Designing a minibinder against a UspA domain protein

The target is a UspA domain-containing protein from the conifer Araucaria cunninghamii.

Target sequence: MAGSSVGAAKTIMVAVDESEESMNALQWALDNLLTQNNDQHIIVMHAEVPASSKVGLGGQAVASSGHRVLEIAERSENLITQRVLARAREISDKRNVTVDFKVTVGEARYAICEAANKMGVDVLVVGSHGHGALKRAVVGSVSEHCTRRCKCRVMVIKKPYH

The site comprises a strand near the target's C-terminus and the neighbouring helices and loops. The binder has 78 residues.

Starting binder: MSFEEAIKKILPGLKPDSSVMVVQSSNRLTFFENPGDEPAEEFPFDSPEELREFILRLLQRVKTIEVYLDDLEEWLAE

Structure prediction before any mutation:
Amino acid sequence: MAGSSVGAAKTIMVAVDESEESMNALQWALDNLLTQNNDQHIIVMHAEVPASSKVGLGGQAVASSGHRVLEIAERSENLITQRVLARAREISDKRNVTVDFKVTVGEARYAICEAANKMGVDVLVVGSHGHGALKRAVVGSVSEHCTRRCKCRVMVIKKPYH
Amino acid sequence: MSFEEAIKKILPGLKPDSSVMVVQSSNRLTFFENPGDEPAEEFPFDSPEELREFILRLLQRVKTIEVYLDDLEEWLAE
């Protein structure tokens, strides 16, 4: 009866951004969700901030010119995406795991959830932060939204603050 | 309790739409059937393969798994 090993989640998506939490989640997923069968499809997904929503409430330096706002946000999005994908690639390469890197545009919580649903992934892995291990609810805009709205199974990987 | 005993106790009682929490240290797991409740089980694991098996079996039975990493030494590299 040895064939009872749990069927692997075949399509796994990991949401990443610049945060350490997201990279911890990627590392954890690659270390702990892959089986020896090599029949899994791993997607590393990053959501870029669209230009129209790039300015937070503290955008003092950009109040004078739309040109400056667009230029700064455009550079940040490109540089941020480059850094995120480079870090994620280092993580996967170090583990000799081939992953599909994909980038979508939109606010992360909605864009990640919609991509996971549209692509029919089996498991979505997201990172989150918290202040201790016990008795904490899921916290974070992506993790909270996806646990409520994604059709697939969701794993939230948390690193506690001490 | 042993890893095998804990698995045999935990898995049959899980509800498909539930959310569960696992606190993972380097060699122990603490399982919570309802995040925020008192721990239901605490048990050791001896290998990464045992951890993987537990997680994959949970994924077959529940909707959401919250994994909390409390062994920070591996992540905070001195």
């Amino acid at each position: 009866m040895a064939g009872s090993s749990v069927g692997a989640a075949k399509t796994i998506m990991v949401a990443v951004d610049e945060s350490e939490e997201s990279m911890n989640a990627l590392q954890w997923a690659l270390d702990n969700l892959l089986t020896q069968n090599n029949d899994q499809h791993i997607i590393v997904m990053h959501a870029e901030v669209p230009a129209s929503s790039k300015v937070g409430l503290g955008g003092q330096a950009v109040a004078s010119s739309g040109h400056r706002v667009l230029e700064i946000a455009e550079r940040s999005e490109n540089l941020i995406t480059q850094r995120v994908l480079a870090r994620a690639r280092e993580i996967s390469d170090k583990r000799n795991v081939t992953v599909d890197f994909k980038v979508t545009v939109g606010e992360a919580r909605y864009a990640i959830c919609e991509a996971a649903n549209k692509m029919g992934v089996d498991v979505l892995v997201v990172g989150s932060h918290g202040h201790g291990a016990l008795k904490r609810a899921v916290v974070g805009s992506v993790s909270e939204h996806c646990t409520r709205r994604c059709k697939c199974r969701v794993m939230v990987i948390k690193k506690p603050y001490h | 309790m042993s890893f095998e005993e804990a698995i045999k106790k935990i898995l049959p009682g899980l509800k498909p739409d539930s959310s569960v929490m696992v606190v993972q240290s380097s060699n122990r797991l603490t399982f919570f059937e309802n995040p925020g409740d008192e721990p239901a089980e605490e048990f050791p694991f001896d290998s990464p393969e045992e951890l993987r098996e537990f997680i994959l079996r949970l994924l077959q039975r529940v909707k959401t798994i919250e994994v909390y990493l409390d062994d920070l030494e591996e992540w905070l590299a001195e």

Initially, binder strand 4 pairs with the target strand running from R153 to K158, while binder helix 2 lies against target W28, L33 and M155. All structures and binding changes here come from computer prediction, not laboratory measurement.

Each mutant is compared with the parent, the best design up to that point. Substitutions are always in the binder, and the residues they contact are the target's.

1. Q: L59 in helix 2 rests against target V123, R153 and M155, and V67 in strand 4 against W28 and I157. What do L59W and V67T do? A: The mutant is predicted to bind far worse. W59 keeps leucine's partners, but T67 retains only its backbone hydrogen bonds. A polar group in this hydrophobic patch may be costly, as may tryptophan's bulk.

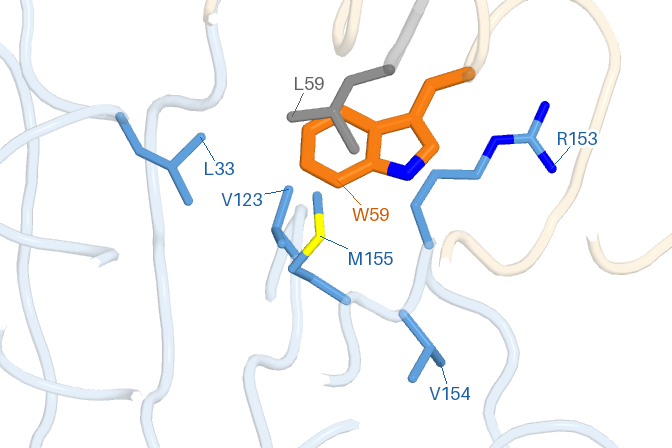
L59W near target V123, R153 and M155, with the old side chain gray, the new one orange and target residues blue. In every panel, a dashed line is a polar contact in that particular model; only those that persist from model to model count as bonds in the text.

2. Q: Loop residue E38 has no lasting target contact, while E66 in strand 4 touches V138 and forms a salt bridge with K158. What about E38D with E66D? A: Binding is predicted to be worse. D66 keeps the salt bridge but loses V138, and its neighbours lose contacts with M155 and W28. Aspartate may suit a strand poorly, though D38, still off the interface, could contribute.

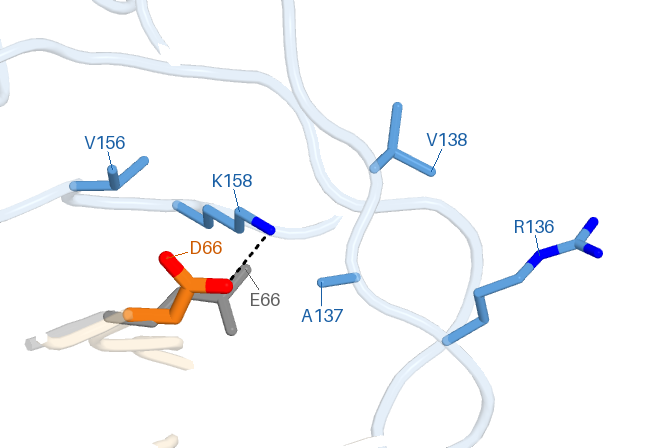
E66D beside target V138, V156 and K158.

3. Q: F32 in strand 2 touches target L134, and L56 in helix 2 grazes V6 and L33. How do F32Y and L56I fare? A: They are predicted to be harmless. Y32 keeps L134 and I56 meets A8, so these conservative changes seem to add little.

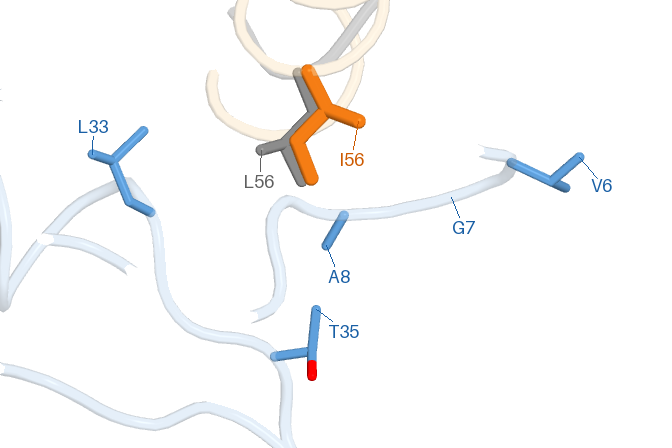
L56I near target V6, A8 and L33.

4. Q: In strand 4, T64 brushes target T147 and V154, while I65 touches M155 and makes backbone hydrogen bonds to V154 and V156. What follows from T64S and I65V? A: Predicted binding is about unchanged. S64 contacts T147, and V65 loses M155 but preserves the strand pairing, which may matter more.

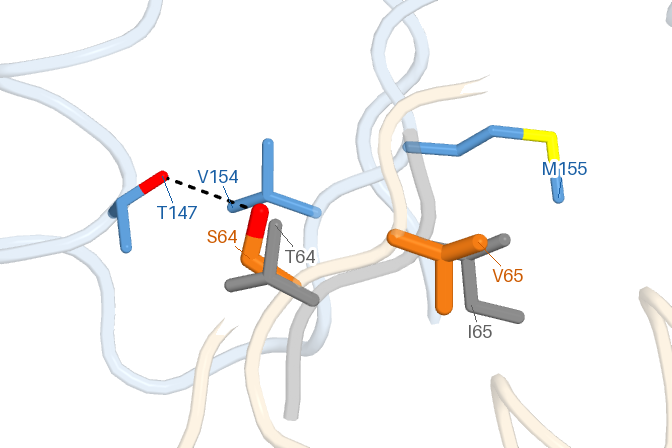
T64S and I65V with target T147, V154 and M155.

5. Q: At the end of strand 4, Y68 touches target K158 and L69 touches W28 and I157. What happens with Y68F and L69Y? A: The pair is predicted to be harmless. F68 keeps K158, and Y69 adds contacts with K158 and K159. There appears to be room for a ring, without clear gain.

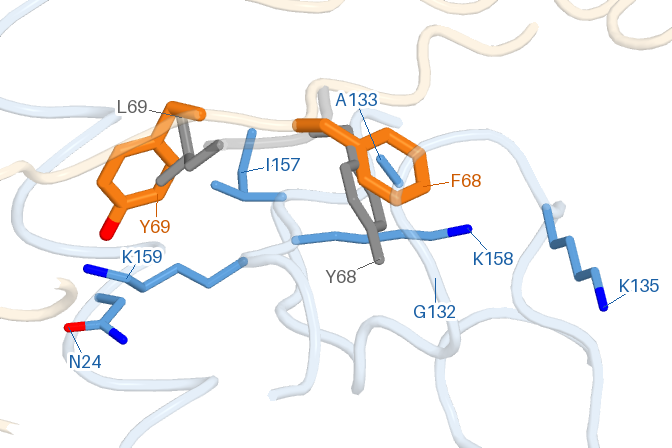
Y68F and L69Y near target I157, K158 and K159.

6. Q: What if E38D, away from the target, accompanies I65V, whose isoleucine touches M155? A: This mutant is predicted to bind worse. V65 again loses M155, and the binder settles differently. Since I65V is tolerated alongside T64S, suspicion falls on D38 or the combination, but the contacts do not explain why.

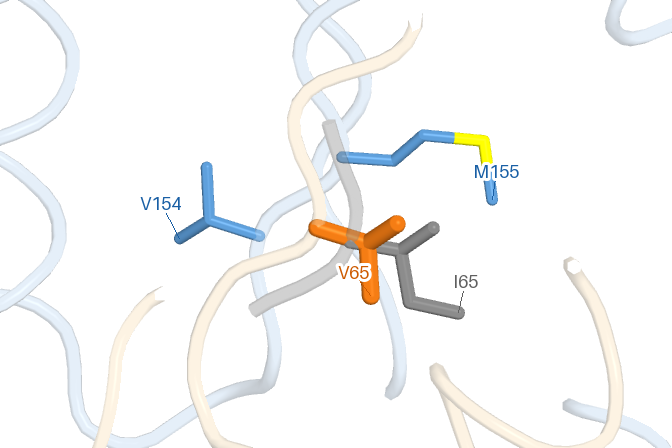
I65V beside target V154 and M155.

7. Q: In helix 2, L51 grazes target N32 and Q60 touches V6. What comes of L51M and Q60M? A: They are predicted to be harmful. M51 still skims N32 and M60 moves to A8, changes too small to explain the loss.

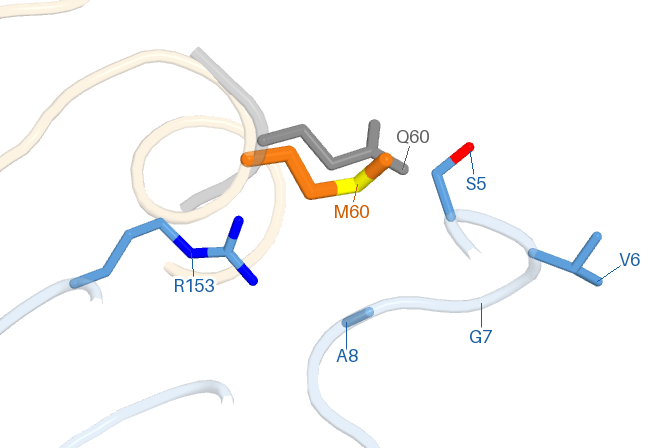
Q60M near target V6, G7 and A8.

8. Q: E66 forms its salt bridge with target K158, which Y68 also touches. How does E66V with Y68H compare? A: It is predicted to bind about as well. V66 lies against V156 and K158, and H68 adds P160. New nonpolar contact may offset the lost salt bridge.

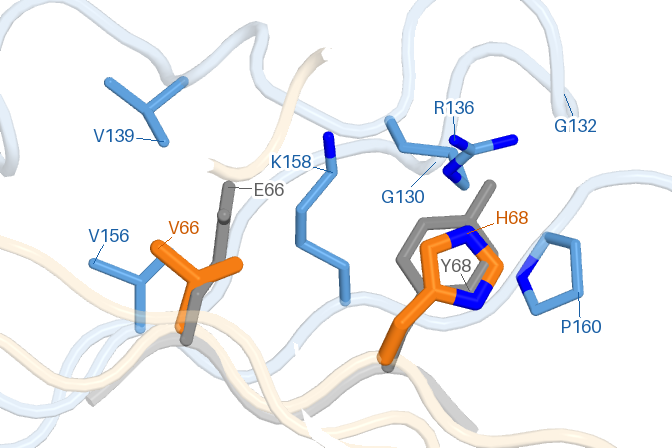
E66V and Y68H with target V156, K158 and P160.

9. Q: L56 only skims target V6 and L33, and E74 in helix 3 has no regular partner. What do L56Y and E74Q bring? A: The mutant is predicted to bind better and becomes the parent. Y56 spreads over G7, A8, A9 and L33, hydrogen bonding to Q40 and the L33 backbone, while Q74 just grazes P160. The ring probably fills space that leucine and isoleucine leave open, though Q74 may share the credit.

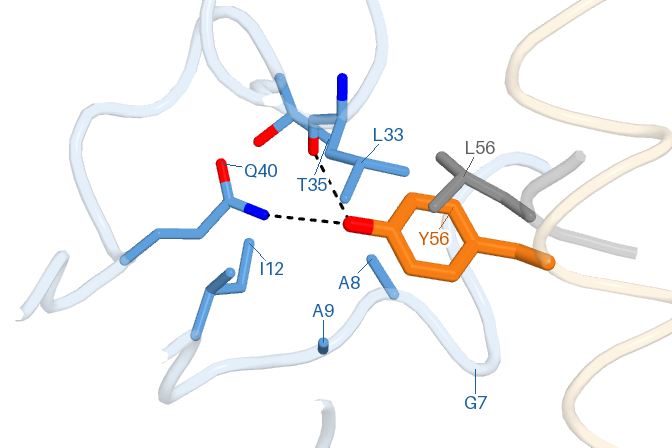
L56Y among target G7, A8, A9, L33 and Q40.

10. Q: Loop residue P35 touches target R136, while R52 in helix 2 contacts L33 and T35 and hydrogen bonds to the L34 backbone. What about P35W and R52F? A: Binding is predicted to be far worse, and the model cannot place the binder reliably. Either ring might crowd the interface, or losing proline might disturb the loop.

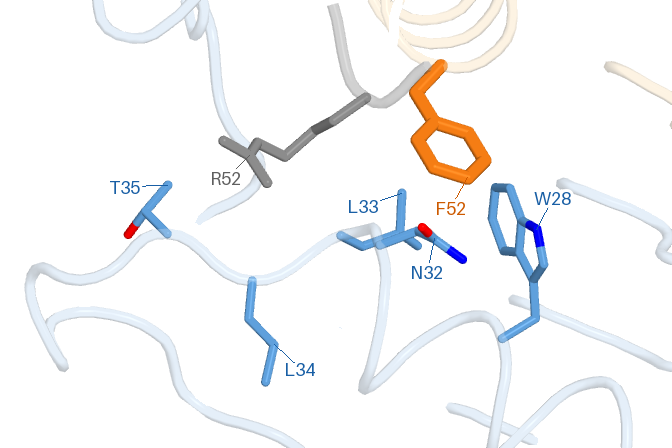
R52F near target L33, L34 and T35.

11. Q: R52 bonds to the target's L34 backbone, and I65 touches M155. What is the effect of R52V and I65Y? A: They are predicted to be harmless. V52 makes only glancing contacts, Y65 keeps M155 and the strand pairing, and hydrogen bonds appear elsewhere, including binder E49 to target Q36. Arginine's bond thus seems replaceable in this combination.

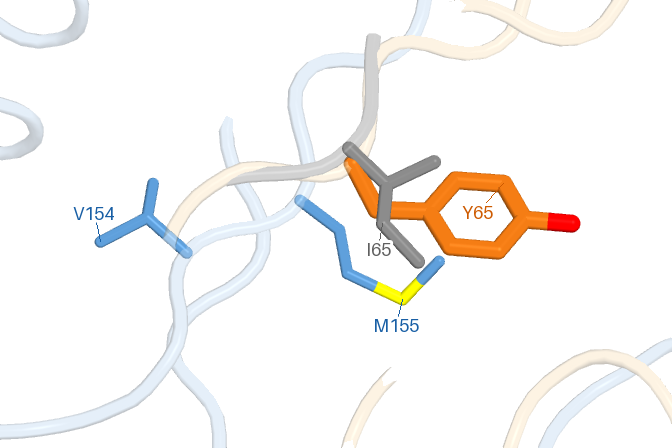
I65Y beside target V154 and M155.

12. Q: L51 brushes target N32, and L76 in helix 3 brushes L134. How do L51Q and L76I fare? A: The pair is predicted to be very harmful. Neither new residue keeps a steady contact, and a salt bridge from binder D17 to target R153 disappears. So large a loss may instead reflect disturbed packing within the binder.

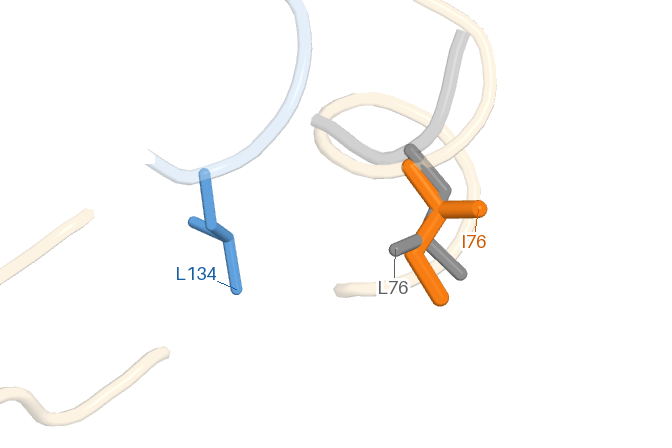
L76I near target L134.

13. Q: L51 lies at the edge of target N32, and L59 against V123, R153 and M155. What do L51R and L59I do? A: The mutant is predicted to bind worse. R51 gains a hydrogen bond to N32, but I59 loses V123. Leucine's shape may fit better at 59, or the binder may need leucine at 51.

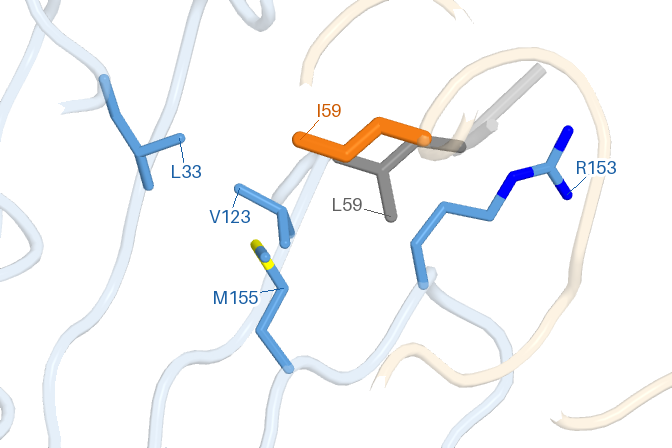
L59I with target V123, R153 and M155.

14. Q: R52 bonds to the target's L34 backbone, and loop residue K63 to the backbones of T147, C150, C152 and V154. What follows from R52L and K63L? A: Predicted binding is far worse. The binder relocates, with L52 against target R68, V69 and I72, and L63 against R136. As R52V is tolerated, K63L is the likelier cause: leucine has no amino group to offer backbone carbonyls.

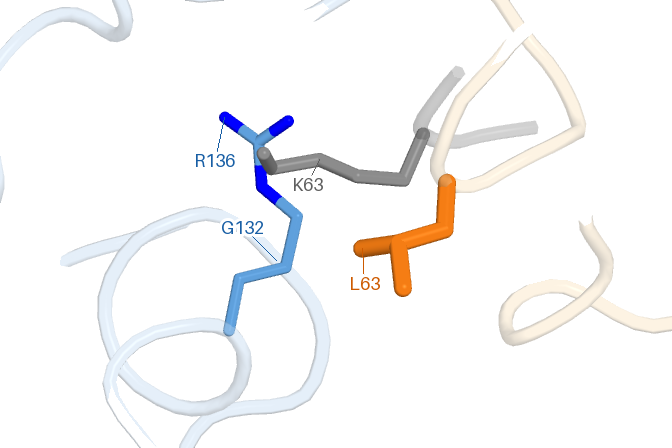
K63L near target G132 and R136, with the parent laid onto the mutant's pose.

15. Q: Loop residue G36 grazes target L134, and V67 sits against W28 and I157. What happens with G36V and V67D? A: The mutant is predicted to bind far worse, with no dependable placement. A charge in that hydrophobic patch is a plausible cause, consistent with V67T, although valine may also strain the glycine loop.

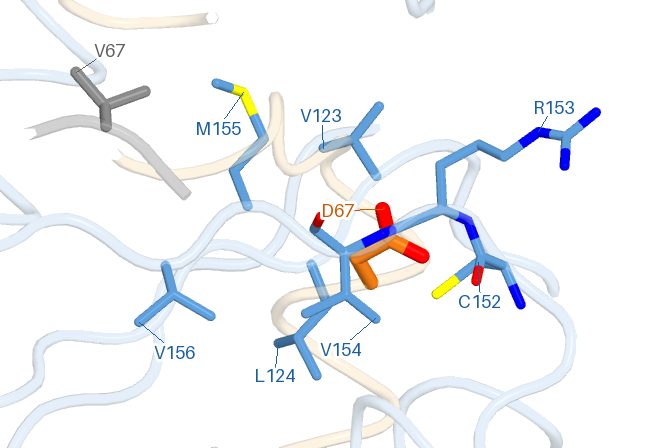
V67D near target V154, M155 and V156, with the mutant laid onto the parent's pose.

16. Q: Y56 covers target G7 to A9 and bonds to L33 and Q40, while L72 in helix 3 brushes L134. What about Y56F and L72H? A: They are predicted to be harmless. F56 loses both hydrogen bonds but keeps A8 and L33, and H72 has no stable contact. The ring therefore seems more important than its hydroxyl.

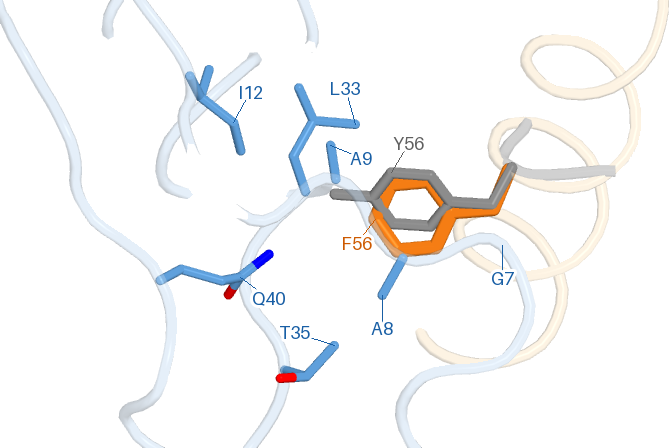
Y56F among target A8, L33 and Q40.

17. Q: I55 in helix 2 touches target W28 and M155, while E66 touches V156 and pairs with K158. What comes of I55Y and E66I? A: Binding is predicted to be better, and this mutant becomes the parent. Y55 keeps both partners, while I66 gives up the salt bridge and lies against A137, V139 and K158. Isoleucine may cover this patch more fully than valine, or the gain may come from Y55's broader surface.

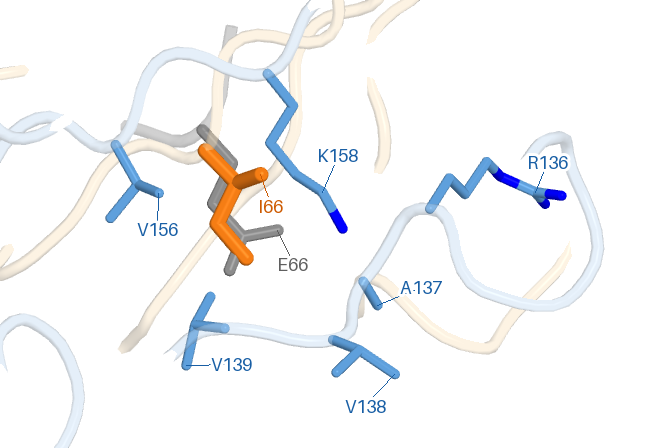
E66I with target A137, V139 and K158.

18. Q: In this parent, neither M21 in strand 1 nor F32 has a steady target contact. What do M21N and F32Y do? A: Predicted binding stays about level. Both new residues reach L134, but these peripheral contacts seem to count for little.

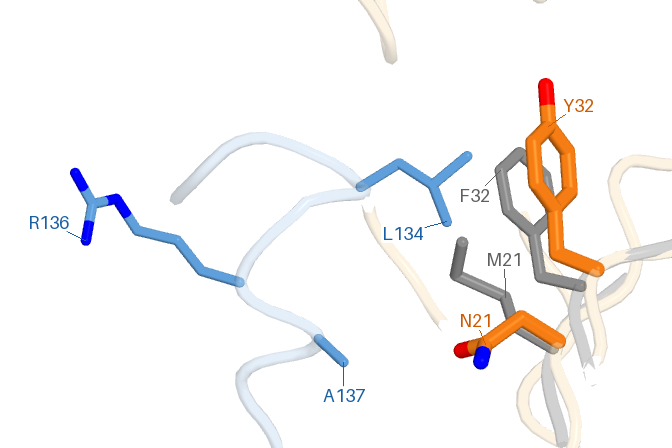
M21N and F32Y near target L134, R136 and A137.

The best design overall is mutant 17, carrying I55Y, L56Y, E66I and E74Q. It is predicted to bind far better than the start, and its interface is modelled with confidence.

Final binder: MSFEEAIKKILPGLKPDSSVMVVQSSNRLTFFENPGDEPAEEFPFDSPEELREFYYRLLQRVKTIIVYLDDLEQWLAE

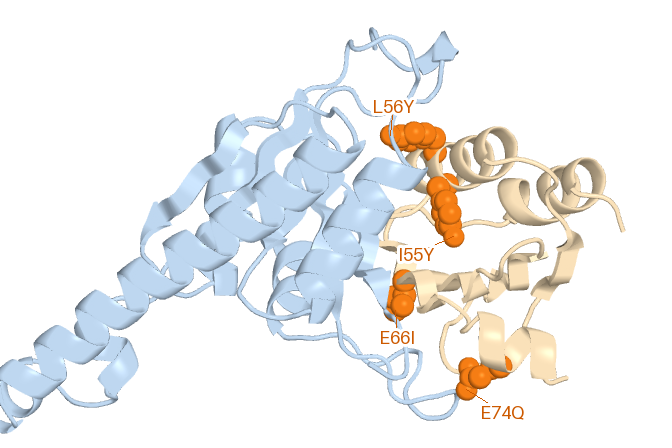
The final complex, with the target pale blue, the binder pale orange and side chains that differ from the start as orange spheres.

What does this target want? The predictions favor a binder whose backbone at 63, 65, 67 and 69 pairs with target V154, V156 and K158. Lysine at 63 suits the nearby backbone carbonyls, valine at 67 suits W28 and I157, and a branched hydrophobic residue at 66 can replace the salt bridge. In helix 2, they favor leucine at 59 against V123 and M155, an aromatic ring at 56 over A8 and L33, and tyrosine at 55 against W28. Binder positions 32, 65, 68 and 69 appear more forgiving.

The predictions discourage polar or charged residues at 67, leucine at 63, aspartate at 38 or 66, replacing L51 or L59, and large rings at 35 and 52 together. Because every mutant carries two substitutions, each preference remains an inference.